The target is the NEW3 domain of an archaeal protein annotated as containing this alpha-galactosidase-associated module. The site is a face of its β-strands, together with an adjoining loop and some helical residues near the N-terminus. A 94-residue minibinder meets it mainly through helices 3 and 5. All structures and changes in binding described here are computed, not measured.

Target sequence: MKLLDIFGKKDVGEELTKKIPYGMKLSFHPYRLNANKMESVMLIIELKNLKEEVLLTSVVVQLPKNLGFDQTALSNAREIRLGELRPGEEKVVKVEVWGNPRTDAGEYPVDVTAICHYRNYGYMLNAEKKNVVLRAV

Starting binder: DDDDDDDDIVDLPDGRRVSLREANEMYAHYLQNPDSPDPNGSGWRFILLLFNMNKRQLRRLLAEVEKRAAAETDPEKKEYAEIIAALIRKLIRQ

Predicted structure:
Amino acid sequence: MKLLDIFGKKDVGEELTKKIPYGMKLSFHPYRLNANKMESVMLIIELKNLKEEVLLTSVVVQLPKNLGFDQTALSNAREIRLGELRPGEEKVVKVEVWGNPRTDAGEYPVDVTAICHYRNYGYMLNAEKKNVVLRAV
Amino acid sequence: DDDDDDDDIVDLPDGRRVSLREANEMYAHYLQNPDSPDPNGSGWRFILLLFNMNKRQLRRLLAEVEKRAAAETDPEKKEYAEIIAALIRKLIRQ
């Protein structure tokens, strides 16, 4: 399947610059982390397909220093593959975010990037990034 | 000019530093192997680099992507390079 079959023979660049493909809401539950503790909060990603076509979708979470996806904190970025989202479909993704004894009180920006693909997850069509601040107190 | 050297480095939120030359090499690799199941070679890492570049870095990378697209003889690879260029142009406009 060629790329032009997805968008036709024209307007590929225009399609990429058109509407944002996803509505994304980010929150933490609980909304703050206890500083300097090996504890976690839940990042809640609410994602909605805003296009009138099926979108093959993944999300990538980027954590700053001193946060991790588990107690080891060995990785600071994680891809989550969501499959195809139908027009208007919403998905809720929940990701644990861990602090540690070095997570001082302060603000920790967490980035979430939603990527739409064509053919398979190796082909990047468009992407939208949002951030949310996690407060450690 | 010393400021140009500073523009060669992309700083990631986790503290890693990736040069613009490395980013171009990642682009070249992923464009040639988009179907690769390599977990370290996945195209999403390149997308994350794009979102962490400043506009000067994006414009420099765009010039290289456009140069490669113009020289590309495989229509499918050329088409995908043009998609990536359009994404970079979108990011520059934001």

The first mutant is P34N/I47Q. The binder's loop residue P34 rests on target Y123, and I47, in helix 3, lies against target I115 and M124. With these replacements, predicted affinity falls steeply. N34 only grazes the target, while Q47 leaves I115 and hydrogen-bonds to the backbone of target Y121 and G122 as the binder shifts. An amide is probably a poor substitute on this hydrophobic patch, though losing the proline may also matter.

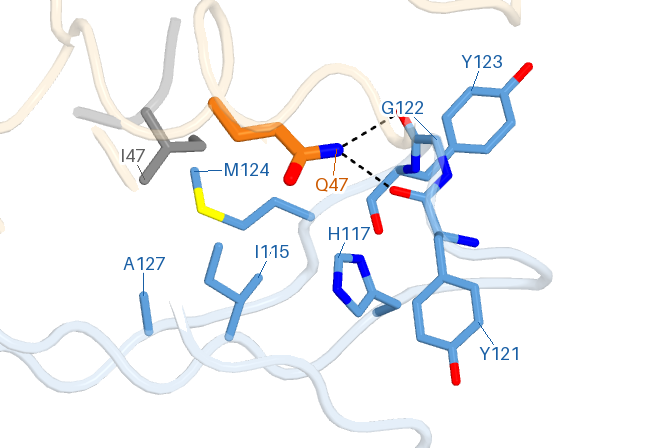
I47Q near target I115, Y121, G122 and M124, with the old side chain gray, the new one orange and target residues blue. In every panel, a dashed line is a polar contact in that particular model; a bond that most other predictions lack is treated as absent in the text.

E79I/Y80D alters helix 5, where binder E79 hydrogen-bonds to the backbone of target L3 and L4, and Y80 touches target Y118, Y123 and the M124 backbone. Relative to the incumbent, still the starting design, this does essentially nothing to predicted binding. I79 finds target F7, and D80 gains a hydrogen bond to target Y118 and a salt bridge to R119. The new contacts may simply offset the old.

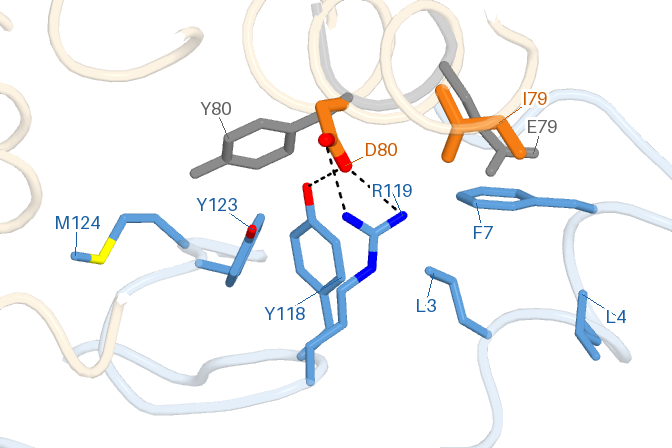
E79I/Y80D with target L3, L4, F7, Y118, R119 and Y123.

F51R/Y80R replaces that same tyrosine along with helix 3's F51, which lies across target T113, A127 and K129. The modelled association deteriorates badly, and no reliable pose emerges. Both arginines would land near positive target residues, K129 and R119, so repulsion could compound the loss of the rings.

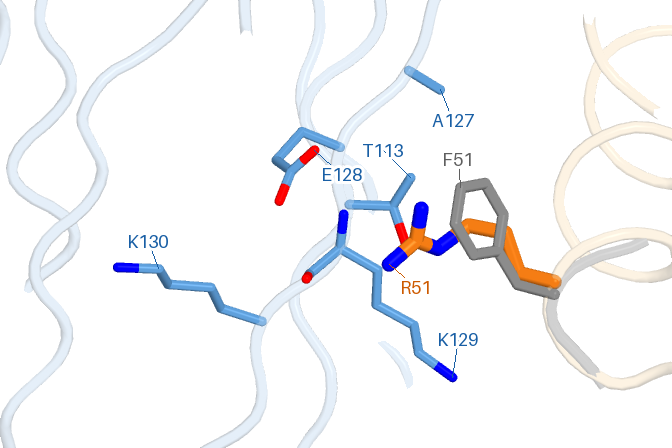
F51R, laid onto the earlier pose, beside target T113, A127 and K129.

L48N/F51A changes the phenylalanine and its helix 3 neighbor L48, which contacts target V60 and Q62. Together they appear to disfavor predicted binding strongly, again leaving the binder without a dependable placement. A small amide and a methyl group presumably cover too little of the strand surface.

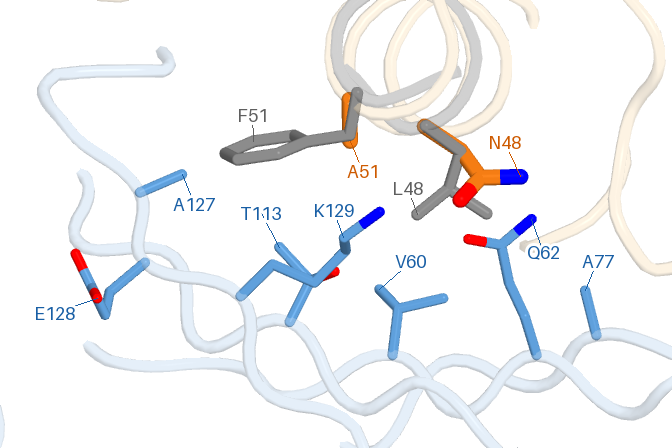
L48N/F51A, laid onto the earlier pose, with target V60, Q62, T113, A127 and K129.

In I47A/E79K, the binder gives up the isoleucine on target I115 and M124 and the glutamate at target L3 and L4. The model says the interface weakens greatly. A47 reaches only target M124, and K79 lies on target F7. Since the glutamate was dispensable in E79I/Y80D, I suspect the uncovered I115, although the charge reversal could contribute.

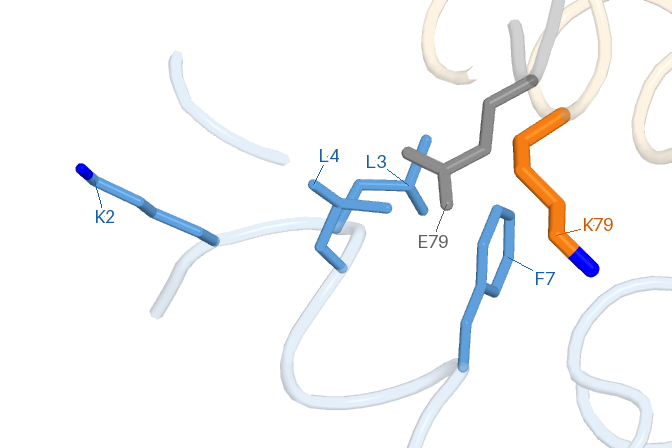
E79K beside target K2, L3, L4 and F7.

D14E/I47L lengthens a binder loop residue touching target N76 and swaps the isoleucine on target I115 and M124 for its isomer. The predicted interaction suffers. E14 still touches N76, and L47 keeps both partners and adds target A127, but binder F51 and E79 each lose a hydrogen bond. The local contacts do not explain the decline; side-chain shape may matter at 47.

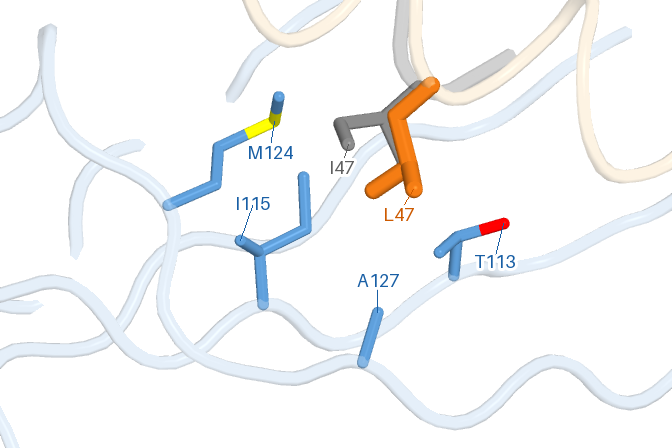
I47L among target T113, I115, M124 and A127.

P13Y/L48S replaces two binder residues that touch target Q62, the loop proline and the leucine that also covers target V60. Predicted affinity falls. Y13 finds no stable partner, and S48 hydrogen-bonds to Q62 but leaves V60, while binder F51 slips off target T113. The polar bond apparently fails to repay the lost packing.

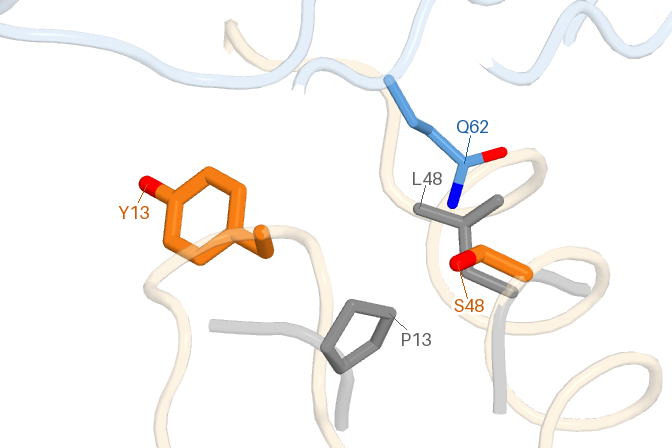
P13Y/L48S near target Q62, with the old binder laid onto the new pose.

P34W/I47L revisits the proline on target Y123 and the isoleucine on target I115 and M124. This mutant sharply reduces predicted binding. W34 spreads over target Y118, R119 and Y123, and L47 again adds target A127, but binder P13, D14 and D35 all lose contacts. The drop exceeds that of D14E/I47L, hinting that the bulky indole disturbs how the loops sit.

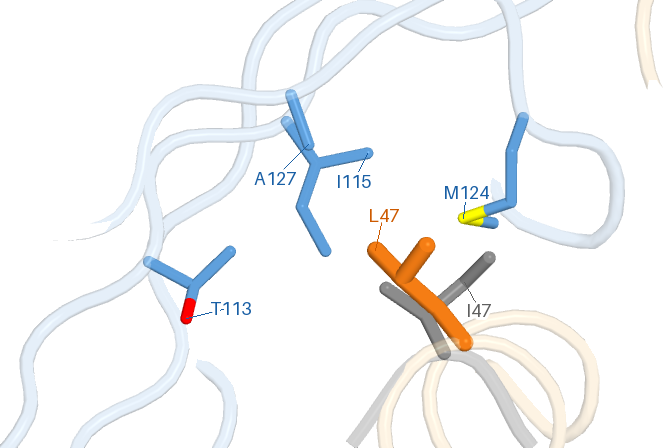
I47L with target T113, I115, M124 and A127.

W44M/E79I pairs the glutamate at target L3 and L4 with helix 3's W44, which covers target V60, A77 and E79 and hydrogen-bonds to the last. The modelled association deteriorates severely. M44 retains only target E79 and the pose shifts, although binder I79 nestles against target L3, L4 and F7. With E79I tolerated in an earlier pair, the missing indole is the likelier cause.

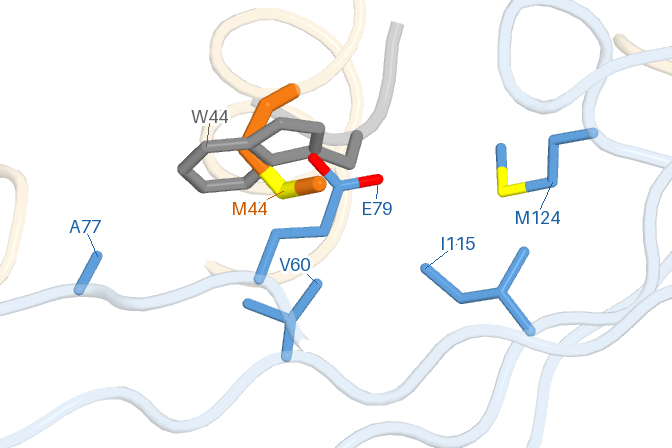
W44M beside target V60, A77 and E79.

W44H/F51E exchanges both helix 3 rings, the one over target V60, A77 and E79 and the one over target T113, A127 and K129. The pair appears strongly unfavorable in the prediction, which yields no trustworthy pose. Histidine is smaller and more polar than tryptophan, and glutamate is ill suited to burial, so much of the hydrophobic footprint is probably gone.

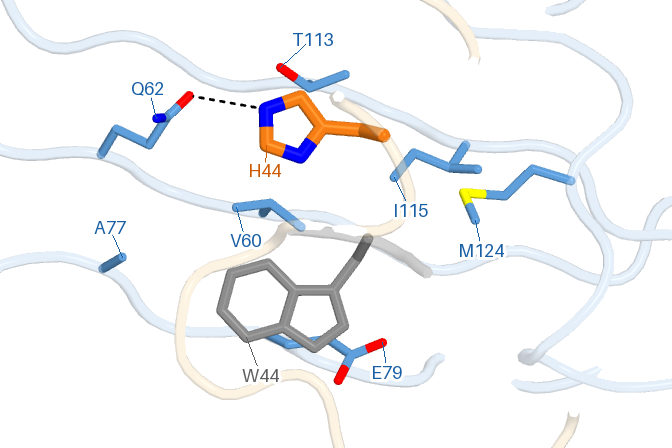
W44H with target V60, Q62, A77 and E79.

S42K/G43W adds bulk in helix 3, where binder S42 just brushes target E79 and G43 brushes target M124. The model leaves the interface about as strong as before. K42 has no persistent contact, while W43 lies on target G122 and hydrogen-bonds to its backbone. This edge seems to have room, but filling it brings no net gain.

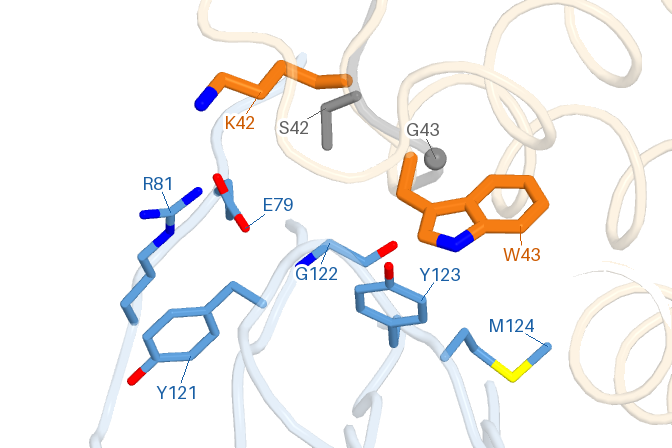
S42K/G43W near target E79, R81, G122 and M124.

L48V/N52R trims the helix 3 leucine on target V60 and Q62 and replaces an asparagine that scarcely reaches Q62. The predicted interaction benefits, and this mutant becomes the incumbent. V48 keeps both contacts and adds target T113, while R52 forms a salt bridge with target D111, despite the like charge of target K129 nearby. Unlike asparagine or serine, valine keeps position 48 hydrophobic, but either replacement could account for the gain.

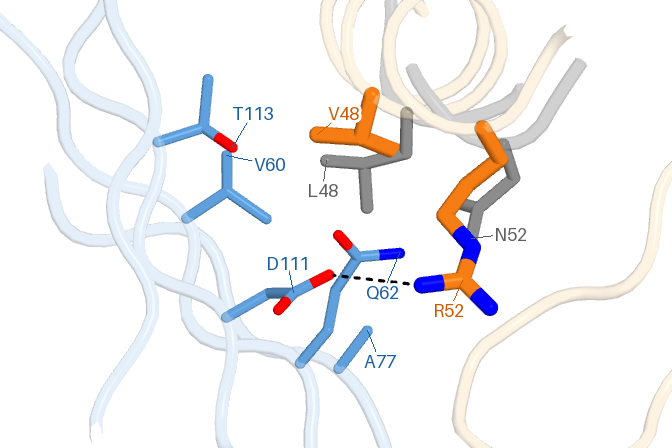
L48V/N52R with target V60, Q62, D111 and T113.

On that background, D35E/R52F changes the arginine paired with target D111 and a loop aspartate that hydrogen-bonds to target N120 and touches Y123. Predicted affinity plummets. The binder adopts a different pose, with F52 on target V60, T113 and I115 and E35 at target K9. Those polar contacts may have kept the binder in register, and the new ring may compete for surface that helix 3 already covered.

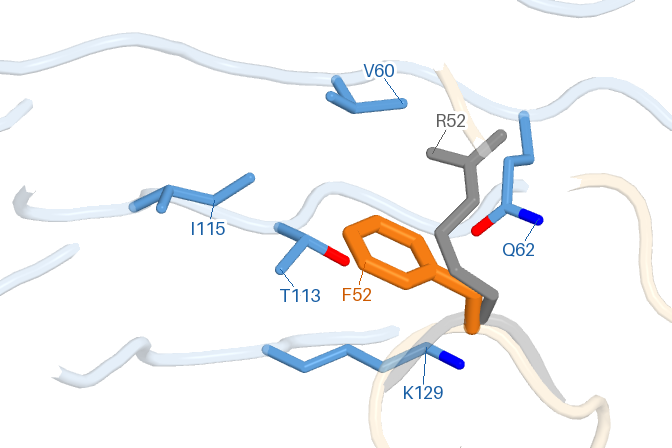
R52F with target V60, Q62, T113 and I115, the old binder laid onto the new pose.

D14N/R93F neutralizes the loop aspartate touching target N76 and replaces a helix 5 arginine with no lasting target contact. Predicted binding is essentially unchanged from the incumbent. N14 still touches N76 and F93 engages nothing steadily, so neither charge seems important.

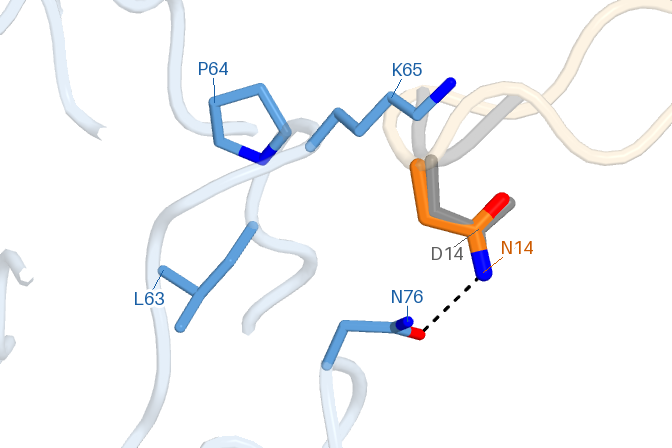
D14N near target P64, K65 and N76.

Y80Q/L87F alters two helix 5 residues, the tyrosine on target Y118, Y123 and M124 and a leucine that only skims target T17, N126 and A127. The modelled association improves, and both replacements join the incumbent. Q80 keeps only target Y123, but F87 settles on target M124 and A127. Binder D35 also gains a salt bridge to target R81, and S36 a backbone hydrogen bond to it. The larger ring plausibly extends the hydrophobic contact, though its share cannot be separated from that of Q80.

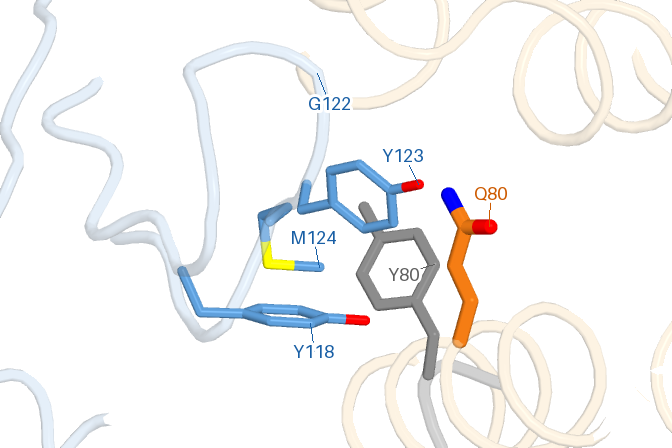
Y80Q beside target Y118, G122, Y123 and M124.

G43A/F51Y adds a methyl to a binder glycine now without a steady partner, and a hydroxyl to the ring on target T113, A127, E128 and K129. Together they appear to disfavor predicted binding. A43 touches target G122, and Y51 hydrogen-bonds to the target A127 backbone but loses E128. The binder loop's contacts also rearrange, breaking the D35 salt bridge to target R81, which may outweigh the new bond.

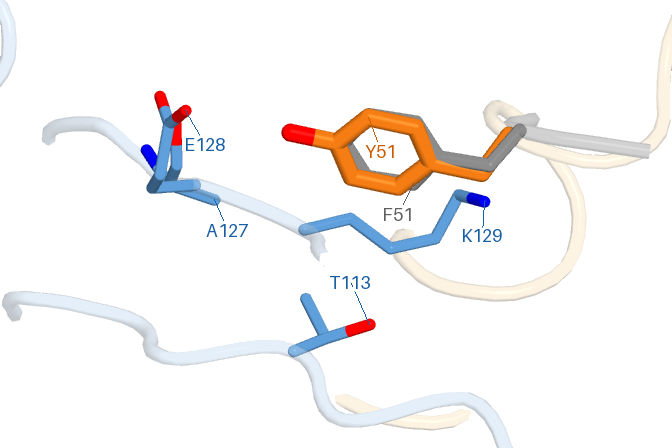
F51Y with target T113, A127, E128 and K129.

G43A/F46M combines the same alanine with a change at helix 3's F46; neither original residue holds a steady target contact. The model says the interface weakens. A43 again touches target G122, M46 hardly reaches target M124, and binder D35 and S36 again lose target R81. That repetition implicates G43A, without isolating it. Size alone is an unlikely explanation, since tryptophan was tolerated here before the loop engaged R81.

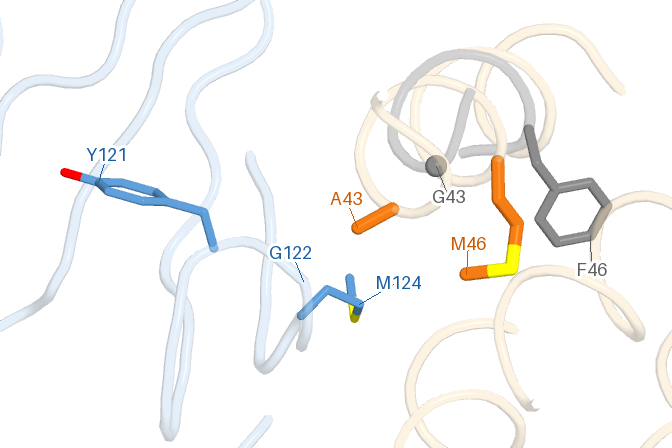
G43A/F46M near target Y121, G122 and M124.

The best design is therefore the starting binder with L48V/N52R/Y80Q/L87F. It is predicted to bind far better than the start, with a confidently modelled interface.

Final binder: DDDDDDDDIVDLPDGRRVSLREANEMYAHYLQNPDSPDPNGSGWRFIVLLFRMNKRQLRRLLAEVEKRAAAETDPEKKEQAEIIAAFIRKLIRQ

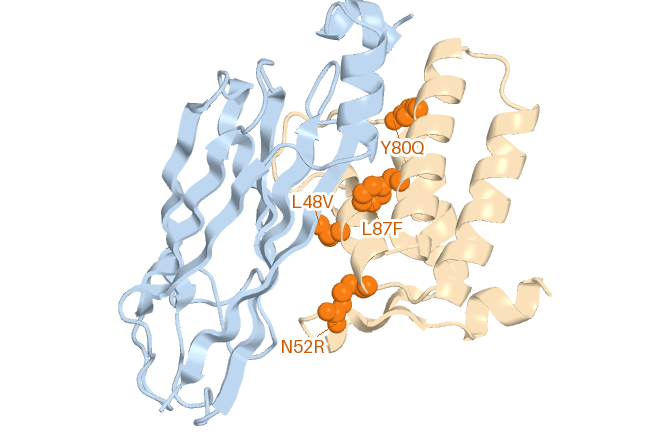
The final complex, with the target pale blue, the binder pale orange and side chains that differ from the start as orange spheres.

For this target, the predictions favor a hydrophobic stripe along binder helix 3: tryptophan at 44 over target V60, A77 and E79, isoleucine at 47 on target I115 and M124, valine at 48 on target V60, Q62 and T113, and phenylalanine at 51 across target T113, A127 and K129. Around it, they favor arginine at 52 facing target D111, aspartate at 35 reaching target R81, and phenylalanine at 87 on target M124 and A127, accompanied by glutamine at 80. Binder positions 14, 42, 79 and 93 look more forgiving, each accepting at least one replacement.

The predictions argue against small or polar side chains in the stripe, and even the conservative I47L and F51Y occur only in mutants that fare worse. They also favor keeping the binder's P34 and, once its loop engages target R81, G43. Because replacements always came in pairs, these assignments are inferences, but a new hydrogen bond repeatedly fails to compensate for lost hydrophobic packing on the strands.